User: The target is an ASCH domain-containing protein from Lentisphaerota: MKVLSVRQPWAWLIVSGFKNIENRTWKTDYRGELFIHASQGFDWTALEWLEQFWEYQTLVCRHFGIRGPSITMRKEEFGAIVGYADLTDCVRNANSIWAMPGCWHWELHRALQLAPIQMKGRLGIFEIPEPEALR
The starting design is an 80-residue minibinder: MLKEELANIAYYLSIAEQDAKEEAYLHELSEKQEKIKSQVKELKNKVLSILRNNIEVSEEEYQKILKLKDRLVKGFKEKN

Structure prediction before any mutation:
């Protein structure tokens, strides 16, 4: 299984089907199924950035139970695989509100949310063994 | 609006900082790259402080922030 670690709330926005771009300063030639691992960290710049997209900011705050500097809900959605999507392209000029100028835009489609599977993240696109039930 | 532009800069710096941490784990960074990684974090925190405290930023100060962001990111990507 190919996996990418993404900080919250970006991981949740991807697997819920809202965010169709992952922004990285590096490109990949990989295409296909990409499992989304939500890292342990929360990117607090997201709250400042999502002010211009208040509907998504509201959804994020409700989902994670944001109260000031505290995350009060969905702690099982950290350090875990939380879903997957199809990585269909990697470009610099995607036409999406999620595409940050100056980044590589990893285009993601057909996102699906999964029940969290606790796991340590790794750097880059990494591979993990098949689930124990399939061995 | 300068608030939106500063938020874009903060998010970009957050992406760049995280990617630099990943590169440091995969490869030993040069002293120059380590310095740039630290400066990216410092600039990110400065921009976040401006946003959270509603500090007014002149166009001149904004352009200085933008130029520094571009220089740090370009400098980190250059291998030499």
């Amino acid at each position: 299984m190919k996996v990418l670690s993404v900080r919250q709330p970006w991981a949740w926005l991807i697997v819920s089907g809202f965010k169709n771009i992952e922004n990285r300063t590096w490109k990949t030639d990989y295409r296909g199924e990409l499992f989304i691992h939500a890292s342990q960290g929360f990117d607090w710049t997201a709250l400042e950035w999502l002010e211009q997209f208040w509907e998504y900011q509201t959804l994020v705050c409700r989902h994670f139970g944001i109260r000031g500097p505290s995350i009060t809900m969905r702690k099982e959605e950290f350090g875990a695989i939380v879903g997957y999507a199809d990585l269909t392209d990697c470009v610099r000029n995607a036409n999406s509100i999620w595409a940050m100028p100056g980044c590589w835009h990893w285009e993601l489609h057909r996102a699906l949310q999964l029940a969290p599977i606790q796991m340590k993240g790794r750097l880059g696109i990494f591979e993990i063994p098949e689930p124990e039930a399939l061995r | 609006m300068l608030k939106e532009e500063l938020a874009n800069i903060a998010y970009y710096l957050s992406i760049a900082e995280q990617d630099a941490k990943e590169e440091a784990y995969l490869h030993e960074l040069s002293e120059k790259q380590e310095k740039i990684k630290s400066q990216v974090k410092e600039l990110k925190n400065k921009v976040l402080s401006i946003l959270r405290n509603n500090i007014e930023v002149s166009e001149e100060e904004y352009q200085k922030i933008l130029k520094l962001k571009d220089r740090l990111v370009k400098g980190f990507k250059e291998k030499n």
How does it sit?

Advisor: Mostly along its first helix. Binder Y11 rests against target W10, W49 and M100, with binder N8, S14 and D19 supplying hydrogen bonds on either side. The second helix meets target T45 and E48. All structures and outcomes here are computed, not measured. Each trial is compared with the reference, the best design so far.

User: What does D19W/L48N do to the binder?

Advisor: D19 hydrogen-bonds to the backbone and side chain of target T25, and L48 touches target T45. The modelled interaction gets much weaker. N48 gains a hydrogen bond to T45, but W19 loses the backbone bond, which may cost more.

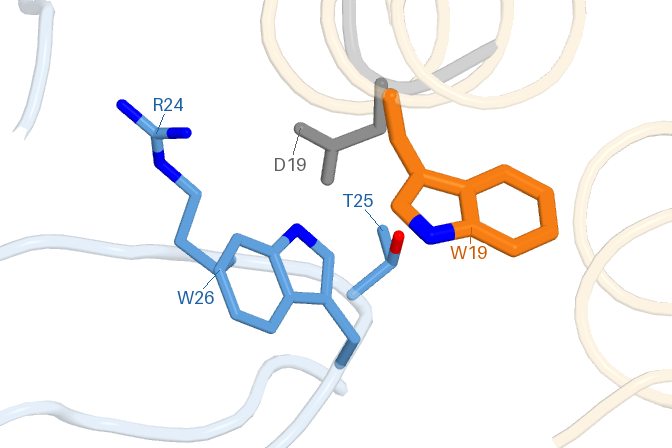
D19W beside target R24, T25 and W26, with the old side chain gray, the new one orange and target residues blue. Each close-up shows one of several predicted models, with close polar atoms joined by dashes; the description keeps to bonds found in a majority of the models.

User: And N8K/L48V?

Advisor: N8 hydrogen-bonds to target W49 and Q52, while L48 leans on target T45. Predicted affinity is lower. Lysine makes neither bond and the shorter valine hardly reaches T45, so either loss could be responsible.

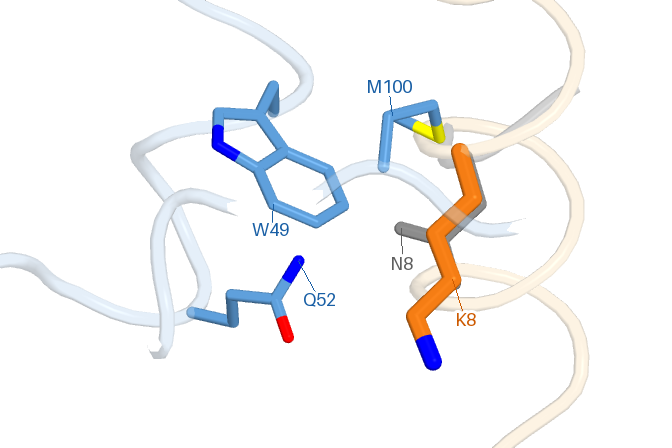
N8K with target W49, Q52 and M100.

User: What about S14A/K77Q?

Advisor: S14 hydrogen-bonds to target R7 and D43, and K77 sits near the like charge of target R92. Predicted binding is essentially unchanged, and the reference stays. Alanine gives up the bonds and Q77 makes no lasting contact. Perhaps those bonds add little, or reduced repulsion offsets their loss.

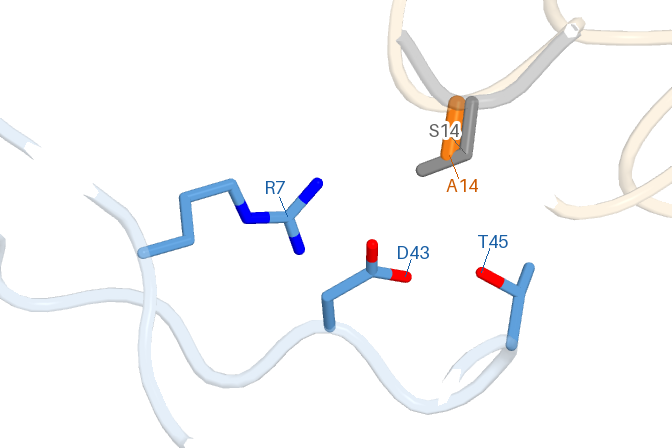
S14A with target R7, D43 and T45.

User: How does I15L/K44S fare?

Advisor: I15 contacts target N23 and C103, and K44 touches target T45. The variant is a poorer predicted binder. Leucine trades C103 for target T25, while S44 loses touch. Binder D19 also loses its backbone bond, suggesting a disturbed fit nearby.

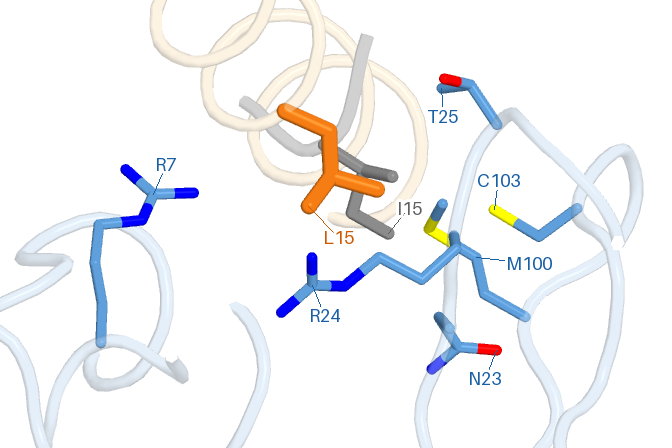
I15L with target N23, T25 and C103.

User: N8T/D19F?

Advisor: N8 bonds to target W49 and Q52, and D19 to target T25. The pair is predicted to weaken binding greatly. No reliable placement emerges, so lost hydrogen bonding is only a guess at the cause.

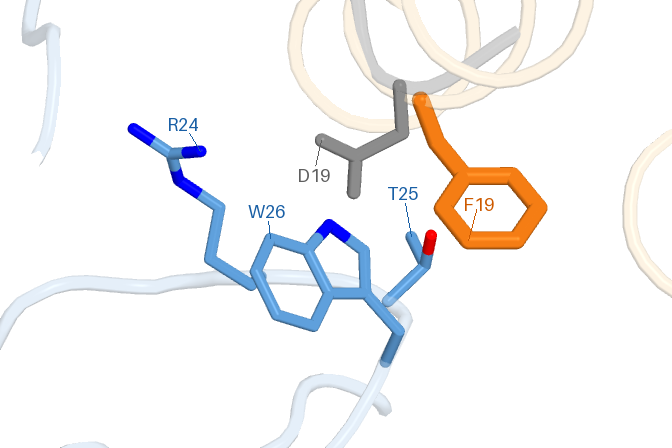
D19F laid onto the reference pose, near target R24, T25 and W26.

User: What happens with Y11I/Q18K?

Advisor: Y11 lies against target W10, W49 and M100, and Q18 against target R7. Predicted affinity is far lower. Isoleucine reaches the same patch but probably fills it less well than a ring. K18 bonds to the backbone of target S5, yet may be repelled by target R24.

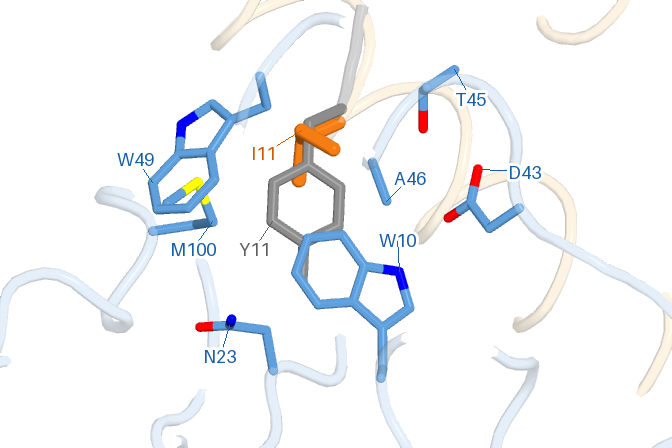
Y11I with target W10, T45, W49 and M100.

User: And A7K/Y11I?

Advisor: A7 and Y11 both touch target W49. This variant is predicted to bind much more weakly, although K7 gains a salt bridge to target E51. Sharing Y11I with the previous trial makes the missing ring a suspect, but neither trial isolates it.

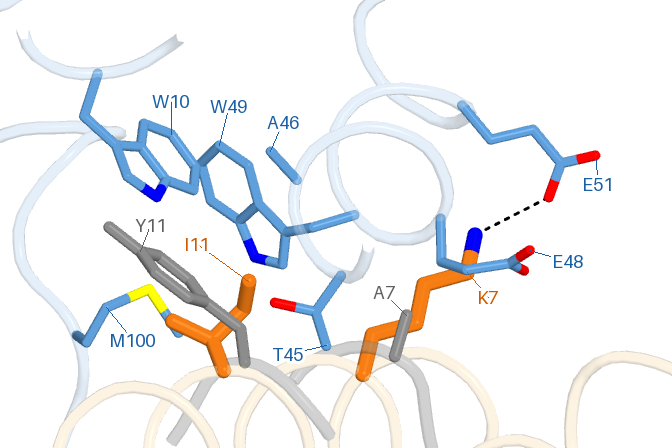
A7K/Y11I with target W10, W49, E51 and M100.

User: What about L2F/Y12F?

Advisor: L2, in a loop, has no steady partner, while Y12 rests on target G102 and C103. The modelled interaction gets stronger, and this becomes the reference. F2 stays clear of the target, F12 keeps the same partners, and binder A10 and I15 pick up target T45 and R24 respectively. Shedding the hydroxyl may suit this weakly polar spot, though either substitution could contribute.

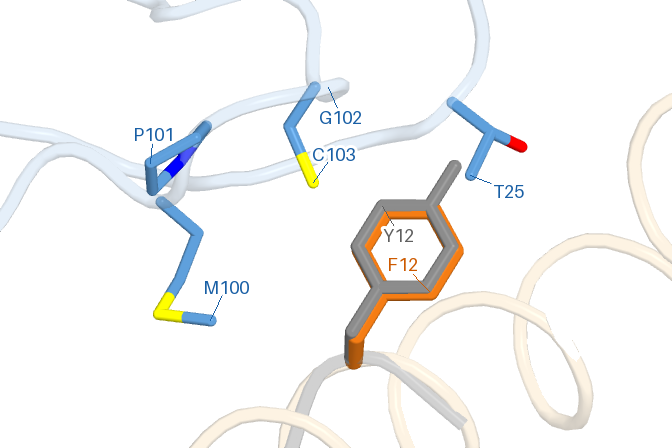
Y12F with target G102 and C103.

User: How does E4Q/E22Y do?

Advisor: E4 touches target Q52. E22 forms a salt bridge with target R24, bonds to W26 and touches L123. The variant is predicted to bind more tightly, so both substitutions join the reference. Q4 retains its contact, and Y22 lies against target W26, L123 and G124. Aromatic packing plausibly outweighs the lost salt bridge, although Q4 may help too.

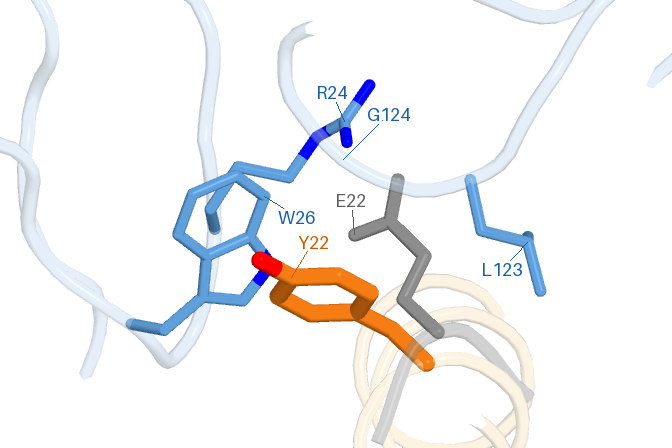
E22Y with target R24, W26, L123 and G124.

User: S14D/K44R?

Advisor: S14 bonds to target R7 and D43, and K44 meets target T45. Predicted affinity is much lower. D14 pairs with R7 but sits near the negative D43, while binder R44 approaches the positive R7. Repulsion probably outweighs the new salt bridge.

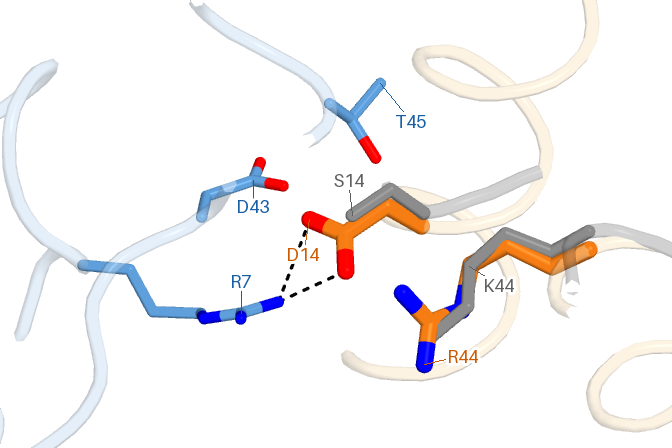
S14D/K44R with target R7, D43 and T45.

User: And S14Y/L51F?

Advisor: S14 sits among target R7, D43 and T45, and L51 touches target E48. This is a far poorer predicted binder, whose position on the target is uncertain. Tyrosine may simply be too large for the serine's space.

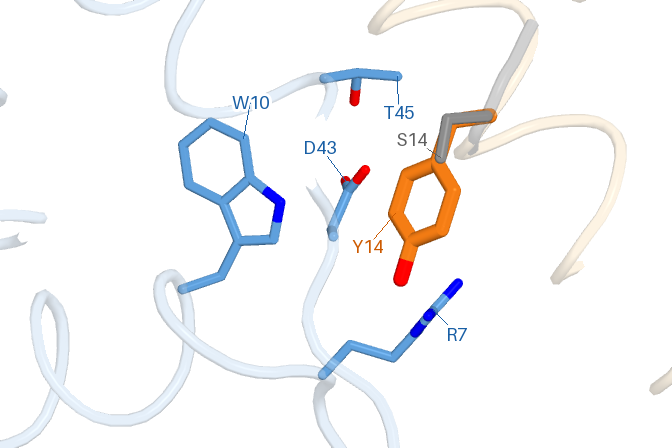
S14Y with target R7, W10, D43 and T45.

User: What does N8F/Y22E do?

Advisor: In this reference N8 bonds only to target W49, and Y22 covers target W26, L123 and G124. The modelled interaction gets far weaker. F8 drops the bond and meets target M100 and P101, while E22 regains its salt bridge to target R24. Losing both the hydrogen bond and the tyrosine ring likely matters.

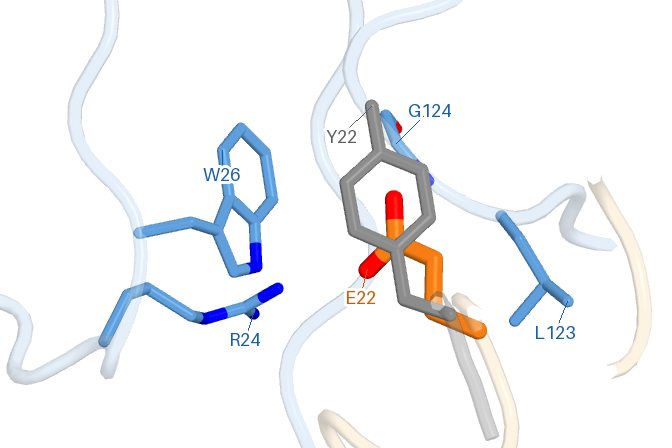
Y22E with target R24, W26, L123 and G124.

User: How about F12E/L48N?

Advisor: F12 rests on target G102 and C103, and L48 on target T45. These substitutions are predicted to weaken binding sharply. E12 merely grazes target M100, and N48 bonds to T45 as binder A10 and K44 lose contact with it. Polar groups seem to replace this packing poorly.

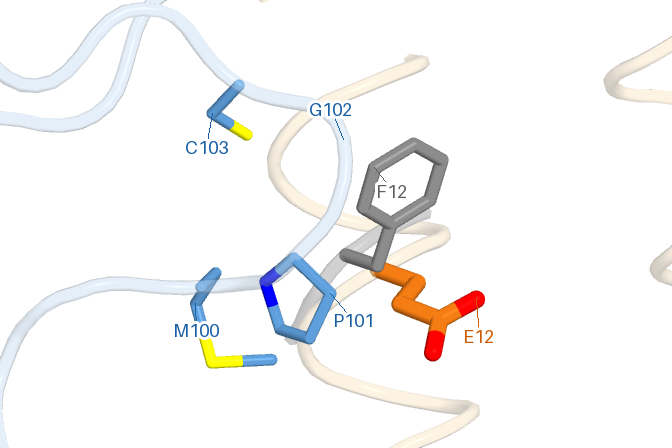
F12E with target M100, G102 and C103.

User: A7V/Y22W?

Advisor: A7 now touches target E48, and Y22 meets target W26, L123 and G124. Predicted affinity is much lower. Both replacements keep those partners, V7 adds target W49, and W22 bonds to the L123 backbone. Binder A10 and K44 lose target T45, so extra bulk may shift the helices, but the contacts give no clear explanation.

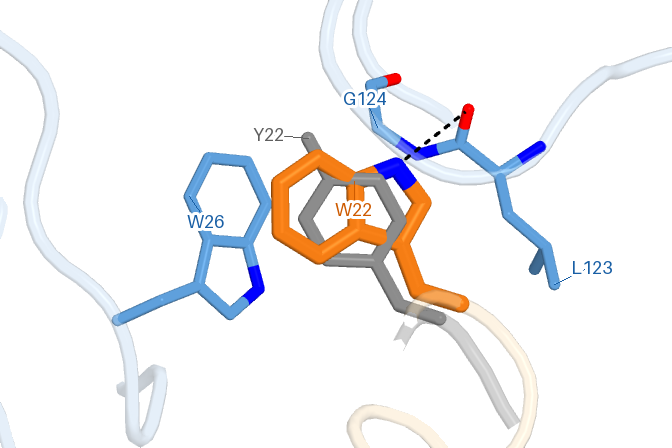
Y22W with target W26, L123 and G124.

User: What happens with Y25L/L48V?

Advisor: Y25 leans on target L123, and L48 on target T45. The variant is predicted to bind far more weakly and cannot be placed with confidence. Smaller side chains may leave both contacts underfilled.

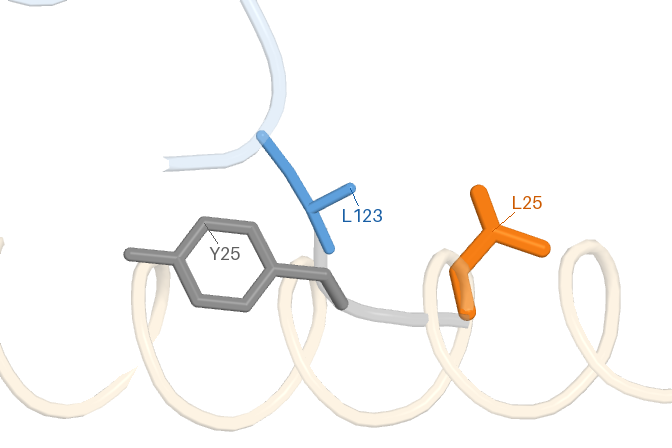
Y25L laid onto the reference pose, beside target L123.

User: And A7Q/Y11D?

Advisor: A7 meets target E48, while Y11 covers target W10, W49 and M100 and now bonds to N23. The modelled interaction gets much weaker. There is no dependable structure to inspect, but putting a carboxylate into that hydrophobic patch is probably costly.

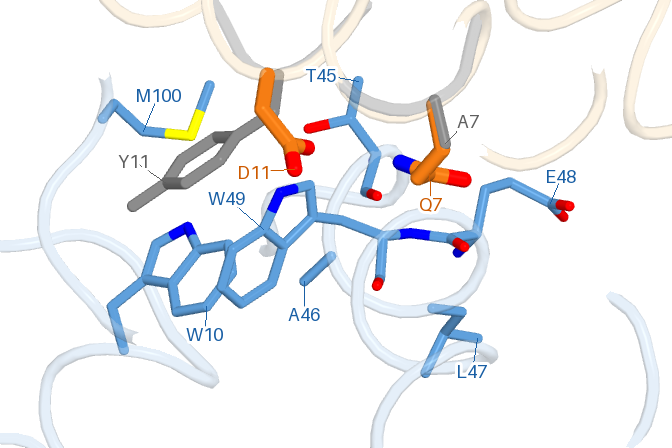
A7Q/Y11D laid onto the reference pose, near target W10, E48, W49 and M100.

User: What about A7P/L48E?

Advisor: A7 touches target E48, and L48 touches target T45. The result is a much poorer predicted binder with no trustworthy pose. Proline could distort the first helix, and the new glutamate could be repelled by target E48.

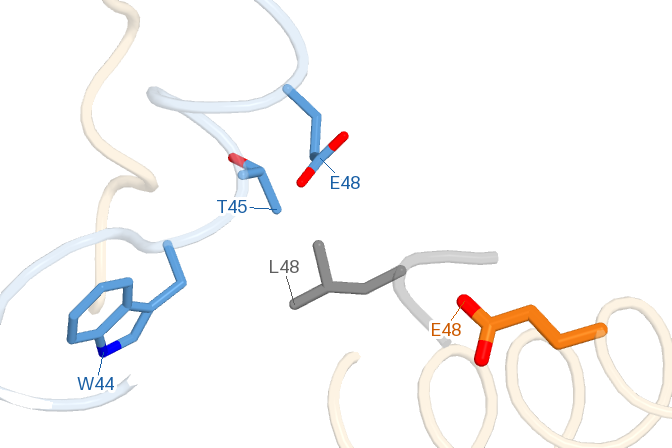
L48E laid onto the reference pose, near target W44, T45 and E48.

User: Which design is best overall?

Advisor: The one carrying L2F/E4Q/Y12F/E22Y, which has a confidently modelled interface and is predicted to bind far more tightly than the start: MFKQELANIAYFLSIAEQDAKYEAYLHELSEKQEKIKSQVKELKNKVLSILRNNIEVSEEEYQKILKLKDRLVKGFKEKN

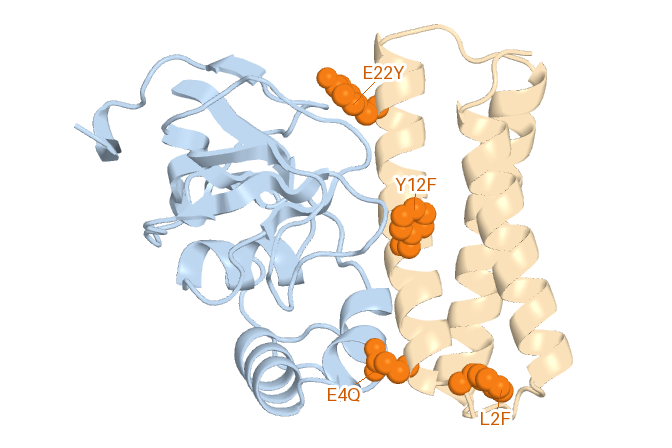
The final complex, with the target pale blue, the binder pale orange and the substituted side chains as orange spheres.

User: What does this target want from a binder?

Advisor: The predictions favor aromatic rings along the first helix: Y11 on target W10, W49 and M100, F12 on target G102 and C103, and Y22 and Y25 around target L123. Between them, they favor N8 bonding to target W49, D19 bonding to target T25, isoleucine at binder position 15, and a small, neutral residue at 14. Alanine at 7 and leucine at 48 complete the fit near target E48 and T45.

They disfavor charge or bulk at binder position 14, acids at 11 and 12, large rings at 8 and 19, tryptophan at 22, and shorter or polar side chains at 48. Because the substitutions come in pairs, each single-position preference remains an inference.